The target is the HicB-like antitoxin of toxin-antitoxin system domain-containing protein.

Target sequence: MKYAVVYERTPNNYCAYAPDLPGCISTGKTWDDVREMIQEAITFHLEDMAENGEPVLLPRMSVGDAMAYHVESLSQAGEDIPDLETTFGTVEVEVATATSTAAPA

Starting binder, an antibody Fv with heavy chain H and light chain L, each numbered sequentially: VH: QVHLVQSGSELKKPGASVKVSCKASGYTRRHFQIKWVRQAPGQGLEWMGWINRSNGDPAYAQGFTGRFVFSLDTSVDTAFLEISSLKTEDTGIYYCATNGRKKKDDEYISGNALRVWGRGTLVTVSS VL: QSVLTQPPSASGTPGQSVNISCSGSSSLIRRMTFYWYQQLPGTAPKLLIYRNTVRPSGVPDRFSGSKSDTSASLAISGLRSEDEADYYCATAFYHFVGFLFGGGTKLTVL

Structure prediction before any mutation:
Amino acid sequence: MKYAVVYERTPNNYCAYAPDLPGCISTGKTWDDVREMIQEAITFHLEDMAENGEPVLLPRMSVGDAMAYHVESLSQAGEDIPDLETTFGTVEVEVATATSTAAPA
Amino acid sequence: QVHLVQSGSELKKPGASVKVSCKASGYTRRHFQIKWVRQAPGQGLEWMGWINRSNGDPAYAQGFTGRFVFSLDTSVDTAFLEISSLKTEDTGIYYCATNGRKKKDDEYISGNALRVWGRGTLVTVSS
Amino acid sequence: QSVLTQPPSASGTPGQSVNISCSGSSSLIRRMTFYWYQQLPGTAPKLLIYRNTVRPSGVPDRFSGSKSDTSASLAISGLRSEDEADYYCATAFYHFVGFLFGGGTKLTVL
């Protein structure tokens, strides 16, 4: 599954979040590091939802939708929130859903 | 199970520095975040930010990007909050918190819920 | 000021039910996931509800969370004197450092 991700460059590092998964955020010292960290954060978020019997939040936002989402979030944040350099992309995660094991075991 | 043990109260003068510790035990996942929350006397909870345990990268809320430093020593599973150039308005209780769980090798991590809290560290700044 | 608005106080008598609201703009409320924390006097906060409605293990089922298009709500049924505490809603706000607390509600049990 591919989730849209918003990346922000901070003075010290990169932050990332997935708009389809509220509260799913991570950081990294480099762009590649933050991509790995947000992928792992998304995986944990979905695993916890499944363990609690919650429906999996499927990716619904395009990169364009995530951009609009981010812009509206900035408009709601007030004057003290910095407007950081921002990049958008996707992160693919493998999520164990209801699968029949393919293993001949 | 995950436990957070915070260092004891601090009494400081304006202009000094303080370093609050938050020792974690009982967790094994590298994607574990330590989150910092401030509560000024008689006030509500105020989000300060967090540090990623896996790589030591901090993230700071607006207003906490200057004199406040989060750090981590993984060799002793301890997170630190350092406040430099202390002001009287820095007086308050400083909590660390995390989303870790008690089960051996089975951690229930759900977004950024603050499931486990330290008892808090009172920092008093007075002249 | 705060994106999340809570009433500063609430009260009830033992056995009653109370609701504590956490409101904001509907565009933000629809996009946010909500947490509720209880802070007993002189203690650290305790998680009551996460992801709008989920109770972590050890939280009594008389605490429940809900969310509409315009607010999140914590309901406490069968009030007890030990429920006298401050209650905070919180949300994952996803800009830069993604979290906000509401201003808190002081619950008095009469």
């Amino acid at each position: 599954m591919k989730y849209a991700v918003v990346y922000e460059r901070t003075p010290n590092n990169y932050c990332a979040y997935a708009p389809d998964l509220p509260g799913c955020i991570s950081t990294g010292k480099t762009w590649d590091d933050v991509r790995e960290m947000i992928q792992e954060a998304i995986t944990f978020h979905l695993e916890d939802m499944a363990e609690n019997g919650e429906p999996v939040l499927l990716p619904r936002m395009s990169v364009g939708d995530a951009m609009a989402y981010h812009v509206e979030s900035l408009s709601q944040a007030g004057e003290d929130i910095p407007d950081l350099e921002t990049t958008f992309g996707t992160v693919e995660v493998e999520v164990a859903t209801a699968t029949s094991t393919a293993a001949p075991a | 199970q995950v436990h957070l043990v915070q260092s004891g109260s601090e009494l400081k003068k304006p202009g000094a520095s303080v370093k609050v510790s938050c020792k974690a035990s009982g967790y094994t996942r590298r994607h574990f975040q330590i989150k910092w929350v401030r509560q000024a006397p008689g006030q509500g909870l105020e989000w300060m930010g967090w540090i990623n345990r896996s790589n030591g990268d901090p993230a700071y809320a607006q207003g906490f990007t200057g004199r406040f430093v989060f750090s981590l020593d993984t060799s002793v599973d301890t997170a630190f909050l350092e406040i430099s150039s202390l002001k009287t308005e820095d007086t308050g209780i400083y909590y660390c918190a995390t989303n870790g769980r008690k089960k051996k090798d089975d951690e229930y991590i759900s977004g950024n819920a603050l499931r486990v809290w330290g008892r808090g560290t009172l920092v008093t700044v007075s002249s | 000021q705060s994106v999340l608005t809570q009433p500063p106080s609430a009260s009830g008598t033992p056995g009653q039910s109370v609701n504590i609201s956490c409101s904001g703009s509907s565009s933000l409320i629809r996009r946010m996931t909500f947490y509720w924390y209880q802070q007993l006097p002189g203690t650290a906060p305790k998680l009551l509800i996460y992801r709008n409605t989920v109770r972590p293990s050890g939280v009594p089922d008389r605490f429940s969370g809900s969310k509409s298009d315009t607010s999140a709500s914590l309901a406490i049924s069968g009030l007890r004197s030990e429920d006298e505490a401050d209650y905070y809603c919180a949300t994952a706000f996803y800009h830069f450092v993604g979290f906000l607390f509401g201003g808190g509600t002081k619950l008095t049990v009469l």

Every structure here is a computed model, and every effect on binding is a computed interface score rather than a laboratory result.

Trial 1 made two heavy-chain edits to the starting design, the first incumbent. H:P58T changed a CDR-H2 residue whose backbone hydrogen-bonded to the target's Asn13. H:Y108Q changed a CDR-H3 tyrosine lying against the target's Glu51. The pair scored below the incumbent, which stayed as it was. The model gave no trustworthy placement for either new residue, so the contacts cannot explain the drop; glutamine's lack of an aromatic ring may have cost some packing.

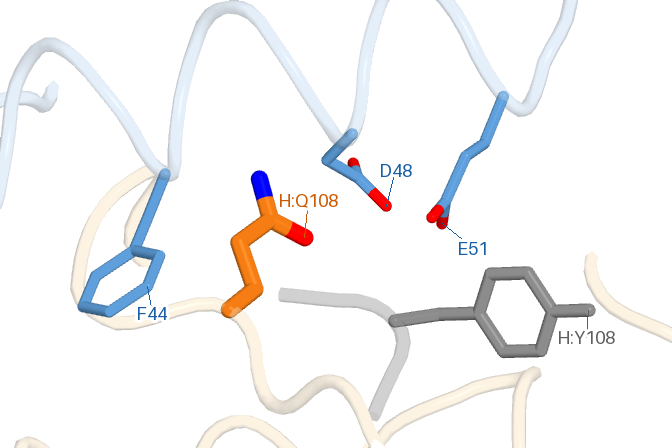
H:Y108Q near the target's Phe44, Asp48 and Glu51, with the old side chain in gray, the new one in orange and the target's residues in blue. The close-ups each come from a single predicted structure, whose polar contacts are dashed; the text counts only contacts that most of the models share.

Trial 2 paired H:D57Y in CDR-H2 with H:N112D in CDR-H3. H:Asp57 hydrogen-bonded to the target's Thr27 and Gly28 and rested on Gly28 and Lys29. The side chain of H:Asn112 hydrogen-bonded to the backbone of Gly23 and touched Ile25. In the prediction the variant came out level with the incumbent, and neither edit was kept. The binder shifted its pose: H:Tyr57 now lay against the target's Pro11, while H:Asp112 met Gly23 backbone to backbone. A salt bridge from H:Arg30 to Glu40 disappeared, but L:Val54 and L:Val97 gained contacts, so losses and gains probably offset each other.

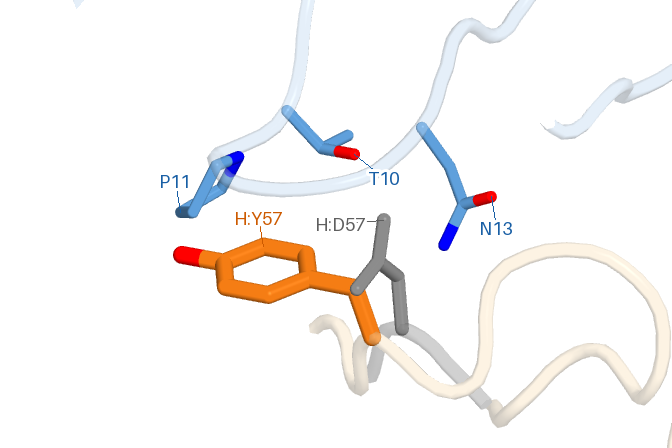
H:D57Y near the target's Thr10, Pro11 and Asn13.

Trial 3 turned to the light chain with L:R51Y in CDR-L2 and L:Y94L in CDR-L3. L:Arg51 formed salt bridges with the target's Asp48 and Glu54 and covered Met49; L:Tyr94 lay against Tyr17 and Ser73. Together the edits were predicted to diminish binding, and the incumbent stood. Neither replacement settled into a reliable position. A plausible reason is that tyrosine cannot supply arginine's positive charge beside two acids, though the loss of the ring at position 94 may have contributed.

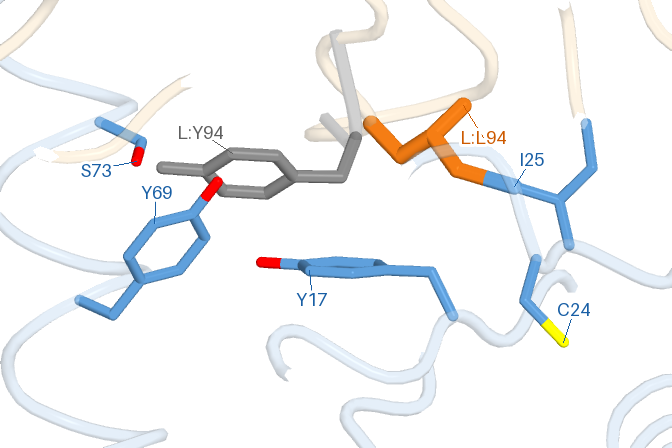
L:Y94L near the target's Tyr17, Cys24, Ile25, Tyr69 and Ser73.

Trial 4 combined two CDR-L1 edits. L:L28E replaced a leucine resting on the target's Gln76, and L:Y35N replaced a tyrosine with only a faint contact to Gly23. The score was about the same as the incumbent's, which was retained. L:Glu28 kept only a slight touch on Gln76, and L:Asn35 had no lasting contact. Since both old residues made modest contacts, there was probably little to lose here.

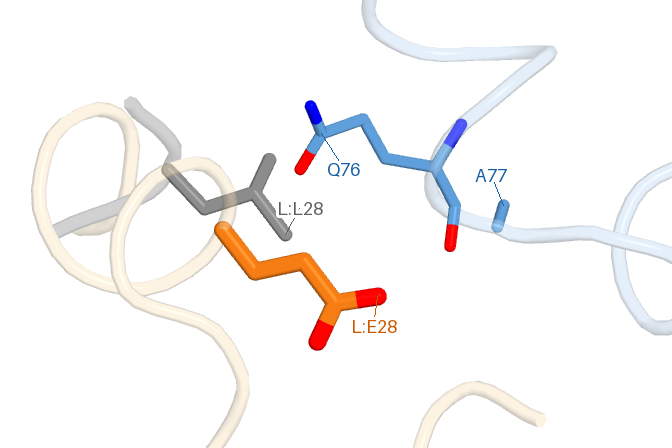
L:L28E near the target's Gln76 and Ala77.

Trial 5 joined H:P58H, at the CDR-H2 position tested in trial 1, with L:H95R in CDR-L3. H:Pro58 still made its backbone hydrogen bond to the target's Asn13. L:His95 hydrogen-bonded to Glu8 and to the backbone of Pro82, and also touched Ile81. This variant scored far above the incumbent and replaced it, carrying both edits forward. H:His58 held no steady contact, whereas L:Arg95 formed a salt bridge with Glu8 and lay against Leu84. Arginine's full positive charge beside an acid is the likelier source of the gain, but the edits were not separated.

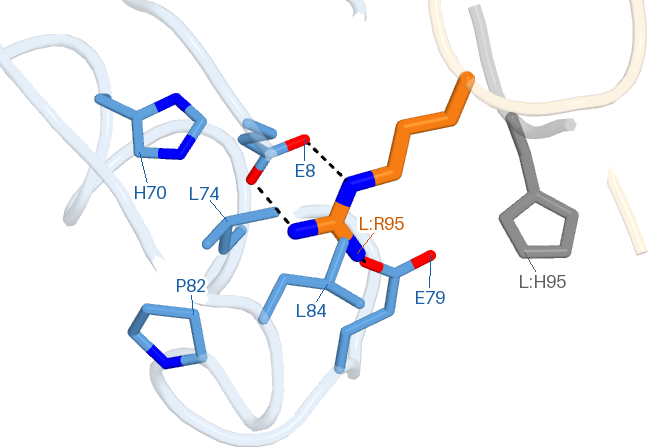
L:H95R near the target's Glu8, His70, Leu74, Glu79, Pro82 and Leu84.

Trial 6 tested L:R30T and, on the new incumbent, L:R51Y again. L:Arg30, in CDR-L1, had no steady target contact; L:Arg51 still bridged to the target's Asp48 and Glu54. The variant came out far behind in the prediction, and the incumbent remained. Neither new side chain had a dependable placement. As in trial 3, losing the positive charge at position 51 is a reasonable explanation, with any part played by L:R30T unresolved.

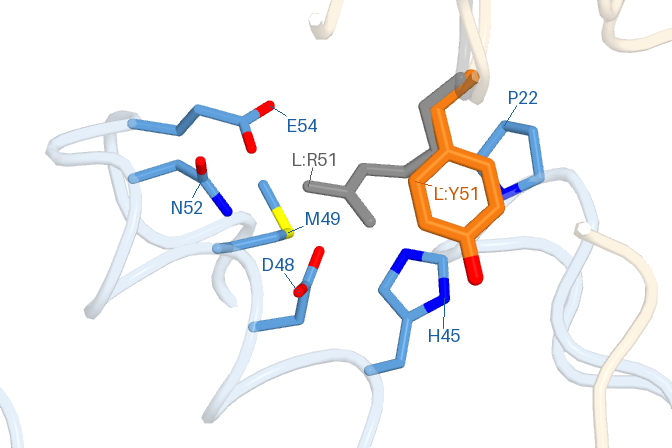
L:R51Y near the target's Pro22, His45, Asp48, Met49, Asn52 and Glu54.

Trial 7 brought together H:N55L in CDR-H2 and L:Y50V in the light-chain framework. The backbone of H:Asn55 hydrogen-bonded to the target's Lys29. L:Tyr50 hydrogen-bonded to Asp48 and Asn52 and rested on Asp48. Binding was predicted to fall sharply, so neither edit was adopted. The new residues could not be placed with confidence. Valine's side chain cannot form hydrogen bonds, which may account for part of the loss, but the two edits cannot be told apart.

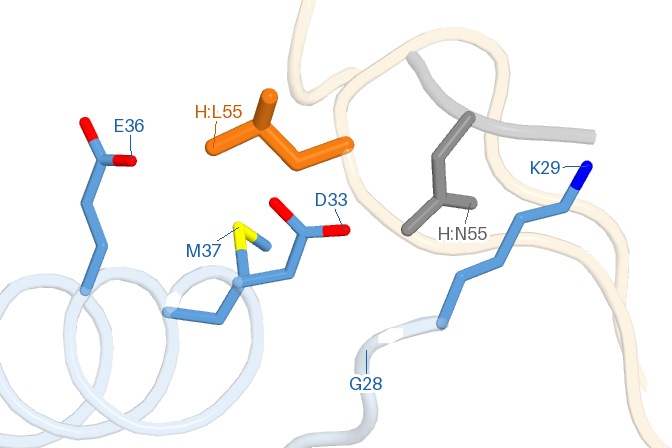
H:N55L near the target's Gly28, Lys29, Asp33, Glu36 and Met37.

Trial 8 put H:N55D at that same CDR-H2 position and added H:K102E in CDR-H3. H:Asn55 had its backbone bond to the target's Lys29, while H:Lys102 made no steady contact. The result was indistinguishable from the incumbent, which was kept. H:Asp55 retained the backbone bond and leaned on Lys29, but its negative charge also sat near Asp33. Attraction to one and repulsion from the other may have balanced; H:Glu102 remained out of contact.

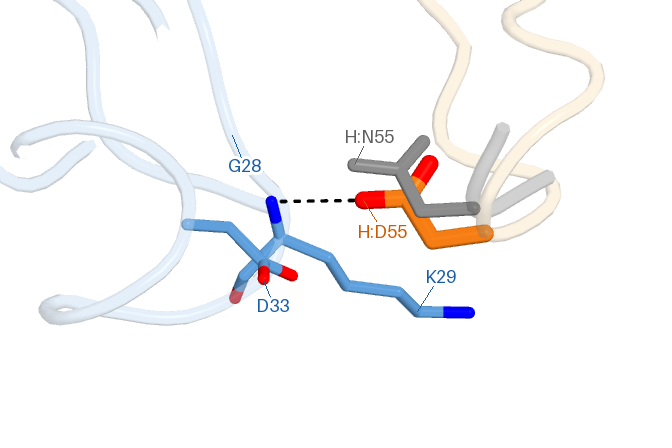
H:N55D near the target's Gly28, Lys29 and Asp33.

Trial 9 changed H:Asp57 again, this time as H:D57Q, together with L:A92P in CDR-L3. H:Asp57 now hydrogen-bonded to the target's Asn13 and rested on Asn13 and Lys29; L:Ala92 only grazed Ile25. The variant scored far below the incumbent, which was left unchanged. H:Gln57 gave up those contacts for a faint one with Asp33, and H:Arg101 lost its salt bridge with Glu40. Those losses probably mattered, though proline's effect on the loop cannot be excluded.

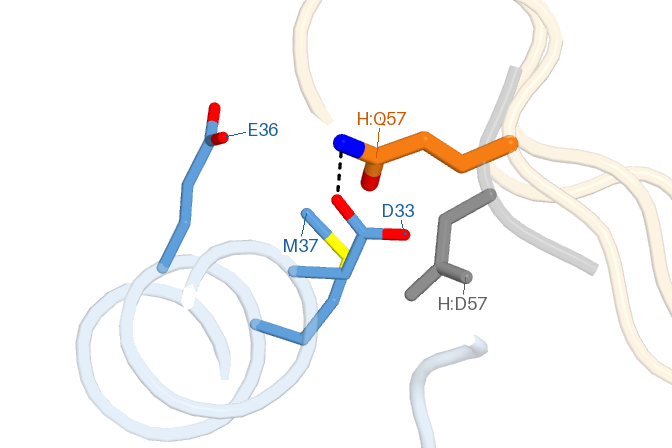
H:D57Q near the target's Asp33, Glu36 and Met37.

Trial 10 coupled H:K102A in CDR-H3 with L:R31G in CDR-L1. H:Lys102 was still without a steady contact. L:Arg31 formed a salt bridge with the target's Glu72, hydrogen-bonded to Ser73 and covered Tyr69. The pair came out behind in the prediction, and the incumbent held. L:Gly31 kept only a trace of contact with Tyr69, while H:Arg101 moved its salt bridge from Glu40 to Glu47. The likely cost was arginine's charge and reach, since glycine has no side chain.

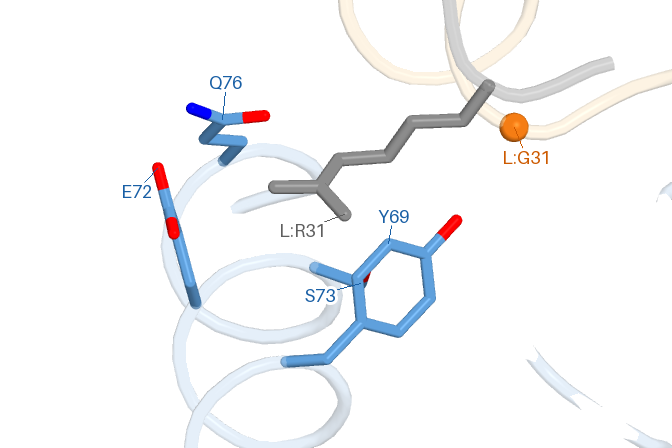
L:R31G near the target's Tyr69, Glu72, Ser73 and Gln76.

Trial 11 introduced H:S110Y in CDR-H3 and L:G98Q in CDR-L3. H:Ser110 made only light contact with the target's Phe44, His45 and Asp48, and L:Gly98 made none that lasted. The variant scored above the incumbent and took its place, with both edits retained. H:Tyr110 lay across Glu40, Ala41 and Phe44, while L:Gln98 still had no steady contact. The larger aromatic side chain probably supplied the gain by covering more of the helix surface.

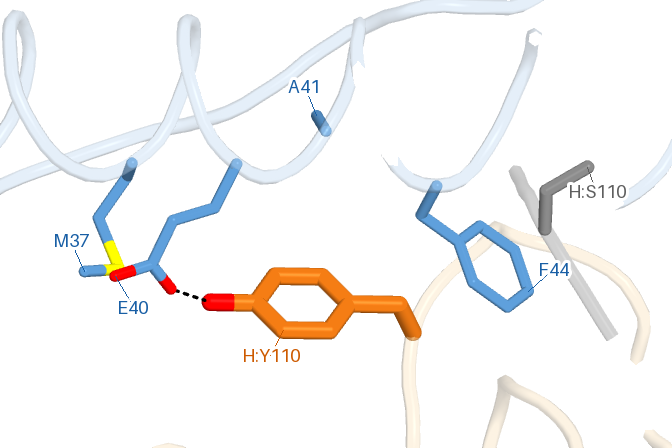
H:S110Y near the target's Met37, Glu40, Ala41 and Phe44.

Trial 12 changed two CDR-L3 residues, with L:F93Y and L:R95Y. L:Phe93 brushed the target's Ile25. L:Arg95, carried since trial 5, bridged to Glu8, hydrogen-bonded to the backbone of Pro82 and rested on Leu84. Binding was predicted to diminish, and the incumbent stayed. L:Tyr95 turned to Leu74 and Ile81, and L:Tyr93 touched Ala77 only weakly. Tyrosine gained some packing but could not replace the salt bridge, the probable reason for the decline.

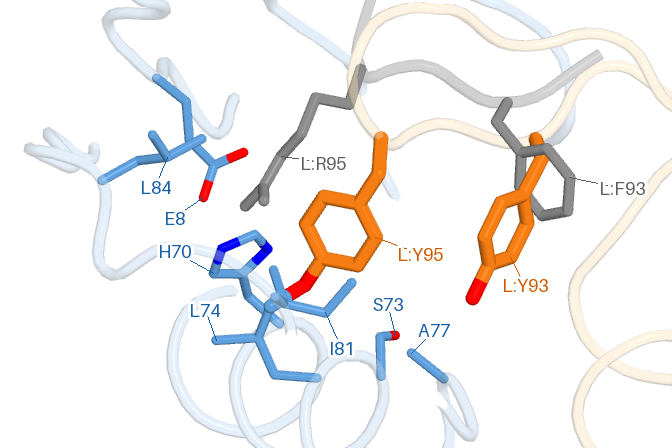
L:R95Y and L:F93Y near the target's Glu8, His70, Ser73, Leu74, Ala77, Ile81 and Leu84.

Trial 13 repeated H:N55D on the newer incumbent and added L:R31I. H:Asn55 rested on the target's Lys29; L:Arg31 bridged to Glu72, hydrogen-bonded to Gln76 and lay against Tyr69 and Ser73. The variant ranked below the incumbent, which did not change. H:Asp55 again sat between Lys29 and Asp33, while L:Ile31 kept only Tyr69. Isoleucine has bulk but no charge for Glu72, which fits the loss, as it did with glycine in trial 10.

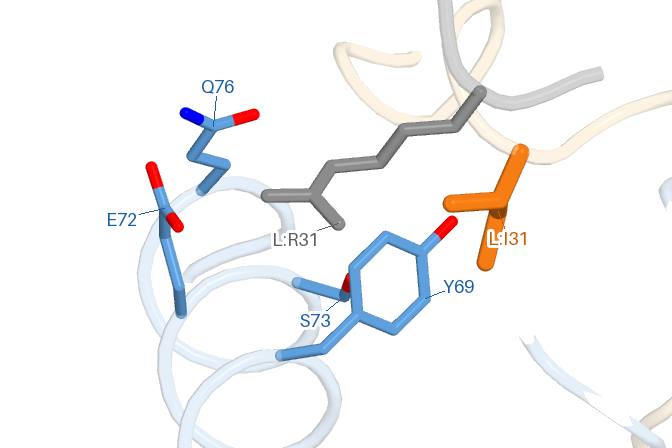
L:R31I near the target's Tyr69, Glu72, Ser73 and Gln76.

Trial 14 placed two phenylalanines in CDR-H3, H:I109F and H:G111F. Neither H:Ile109 nor H:Gly111 had a steady target contact. The variant came out ahead in the prediction and became the incumbent, keeping both edits. H:Phe111 lay against the target's Phe44, His45 and Asp48; H:Phe109 still touched nothing steadily. H:Lys103 also gained a salt bridge with Glu51. New aromatic packing by H:Phe111 is the most likely contributor, though the edits were not tested apart.

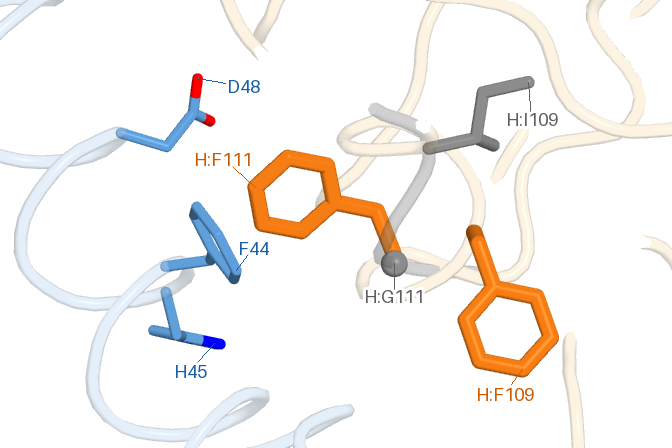
H:G111F and H:I109F near the target's Phe44, His45 and Asp48.

Trial 15 paired H:D57N with L:Y94E. H:Asp57 hydrogen-bonded to the target's Asn13 and rested on Lys29. L:Tyr94 hydrogen-bonded to Glu8 and lay against Glu8, Tyr17, Ile25 and His70. The variant scored far below the incumbent, so neither edit was taken up. The pose shifted: H:Asn57 moved to Asn12 and Asn13, and L:Glu94 kept Tyr17 and bonded to Tyr69. Losing the aromatic ring at position 94 probably hurt, as it may have in trial 3, but H:D57N could also have contributed.

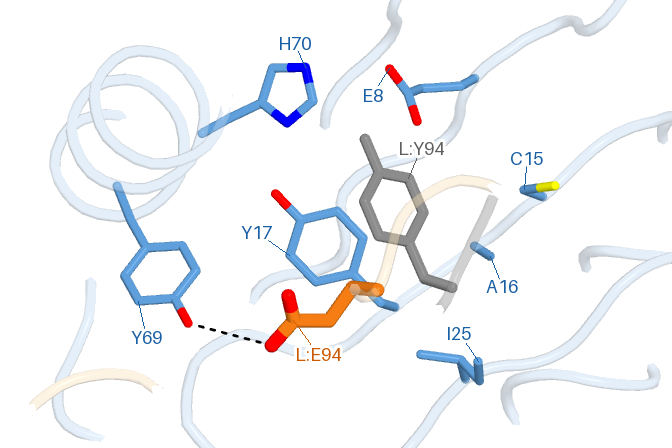
L:Y94E near the target's Glu8, Cys15, Ala16, Tyr17, Ile25, Tyr69 and His70.

The overall best was the design from trial 14, predicted to bind far better than the start. It carries H:P58H, H:I109F, H:S110Y, H:G111F, L:H95R and L:G98Q.

Final binder sequence: VH: QVHLVQSGSELKKPGASVKVSCKASGYTRRHFQIKWVRQAPGQGLEWMGWINRSNGDHAYAQGFTGRFVFSLDTSVDTAFLEISSLKTEDTGIYYCATNGRKKKDDEYFYFNALRVWGRGTLVTVSS VL: QSVLTQPPSASGTPGQSVNISCSGSSSLIRRMTFYWYQQLPGTAPKLLIYRNTVRPSGVPDRFSGSKSDTSASLAISGLRSEDEADYYCATAFYRFVQFLFGGGTKLTVL

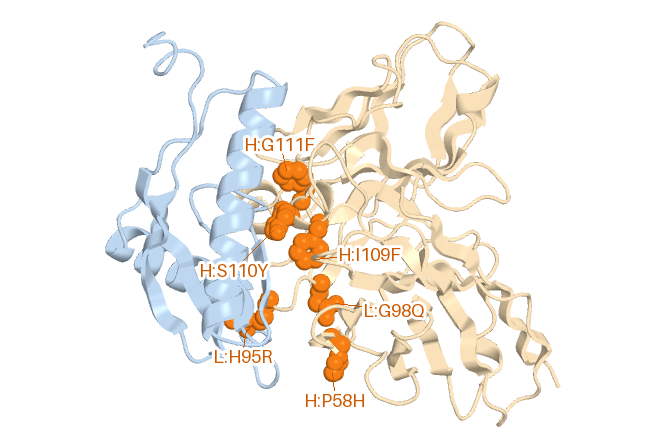
The whole final complex, with the target in pale blue, the binder in pale orange and the side chains that differ from the start as orange spheres.

The predictions favor a binder that answers this target's many acids with positive charge and covers its helix with aromatic rings. On the light chain, arginine suits position 95, facing Glu8; position 51, facing Asp48 and Glu54; and position 31, facing Glu72. Every uncharged replacement tried at 51 and 31 came out behind, as did tyrosine at 95, although always alongside another edit. Position 94 appears to want an aromatic side chain, since both leucine and glutamate accompanied losses. On the heavy chain, large aromatics at 110 and 111 suit the surface around Phe44.

H:Asp57 is best kept in the present pose, near Asn13 and Lys29: glutamine and asparagine coincided with large losses there, though tyrosine was tolerated in the starting design. L:Tyr50 also merits caution, having been changed only once, in a poor pair. An acid at H:55 offers no evident benefit beside Asp33. Positions with little contact are more forgiving, but that can change with the pose: H:K102E was neutral in trial 8, yet in the final model H:Lys102 forms salt bridges with Asp48 and Glu51. The main things to avoid are removing a positive charge that faces an acid and trimming an aromatic side chain that covers the target.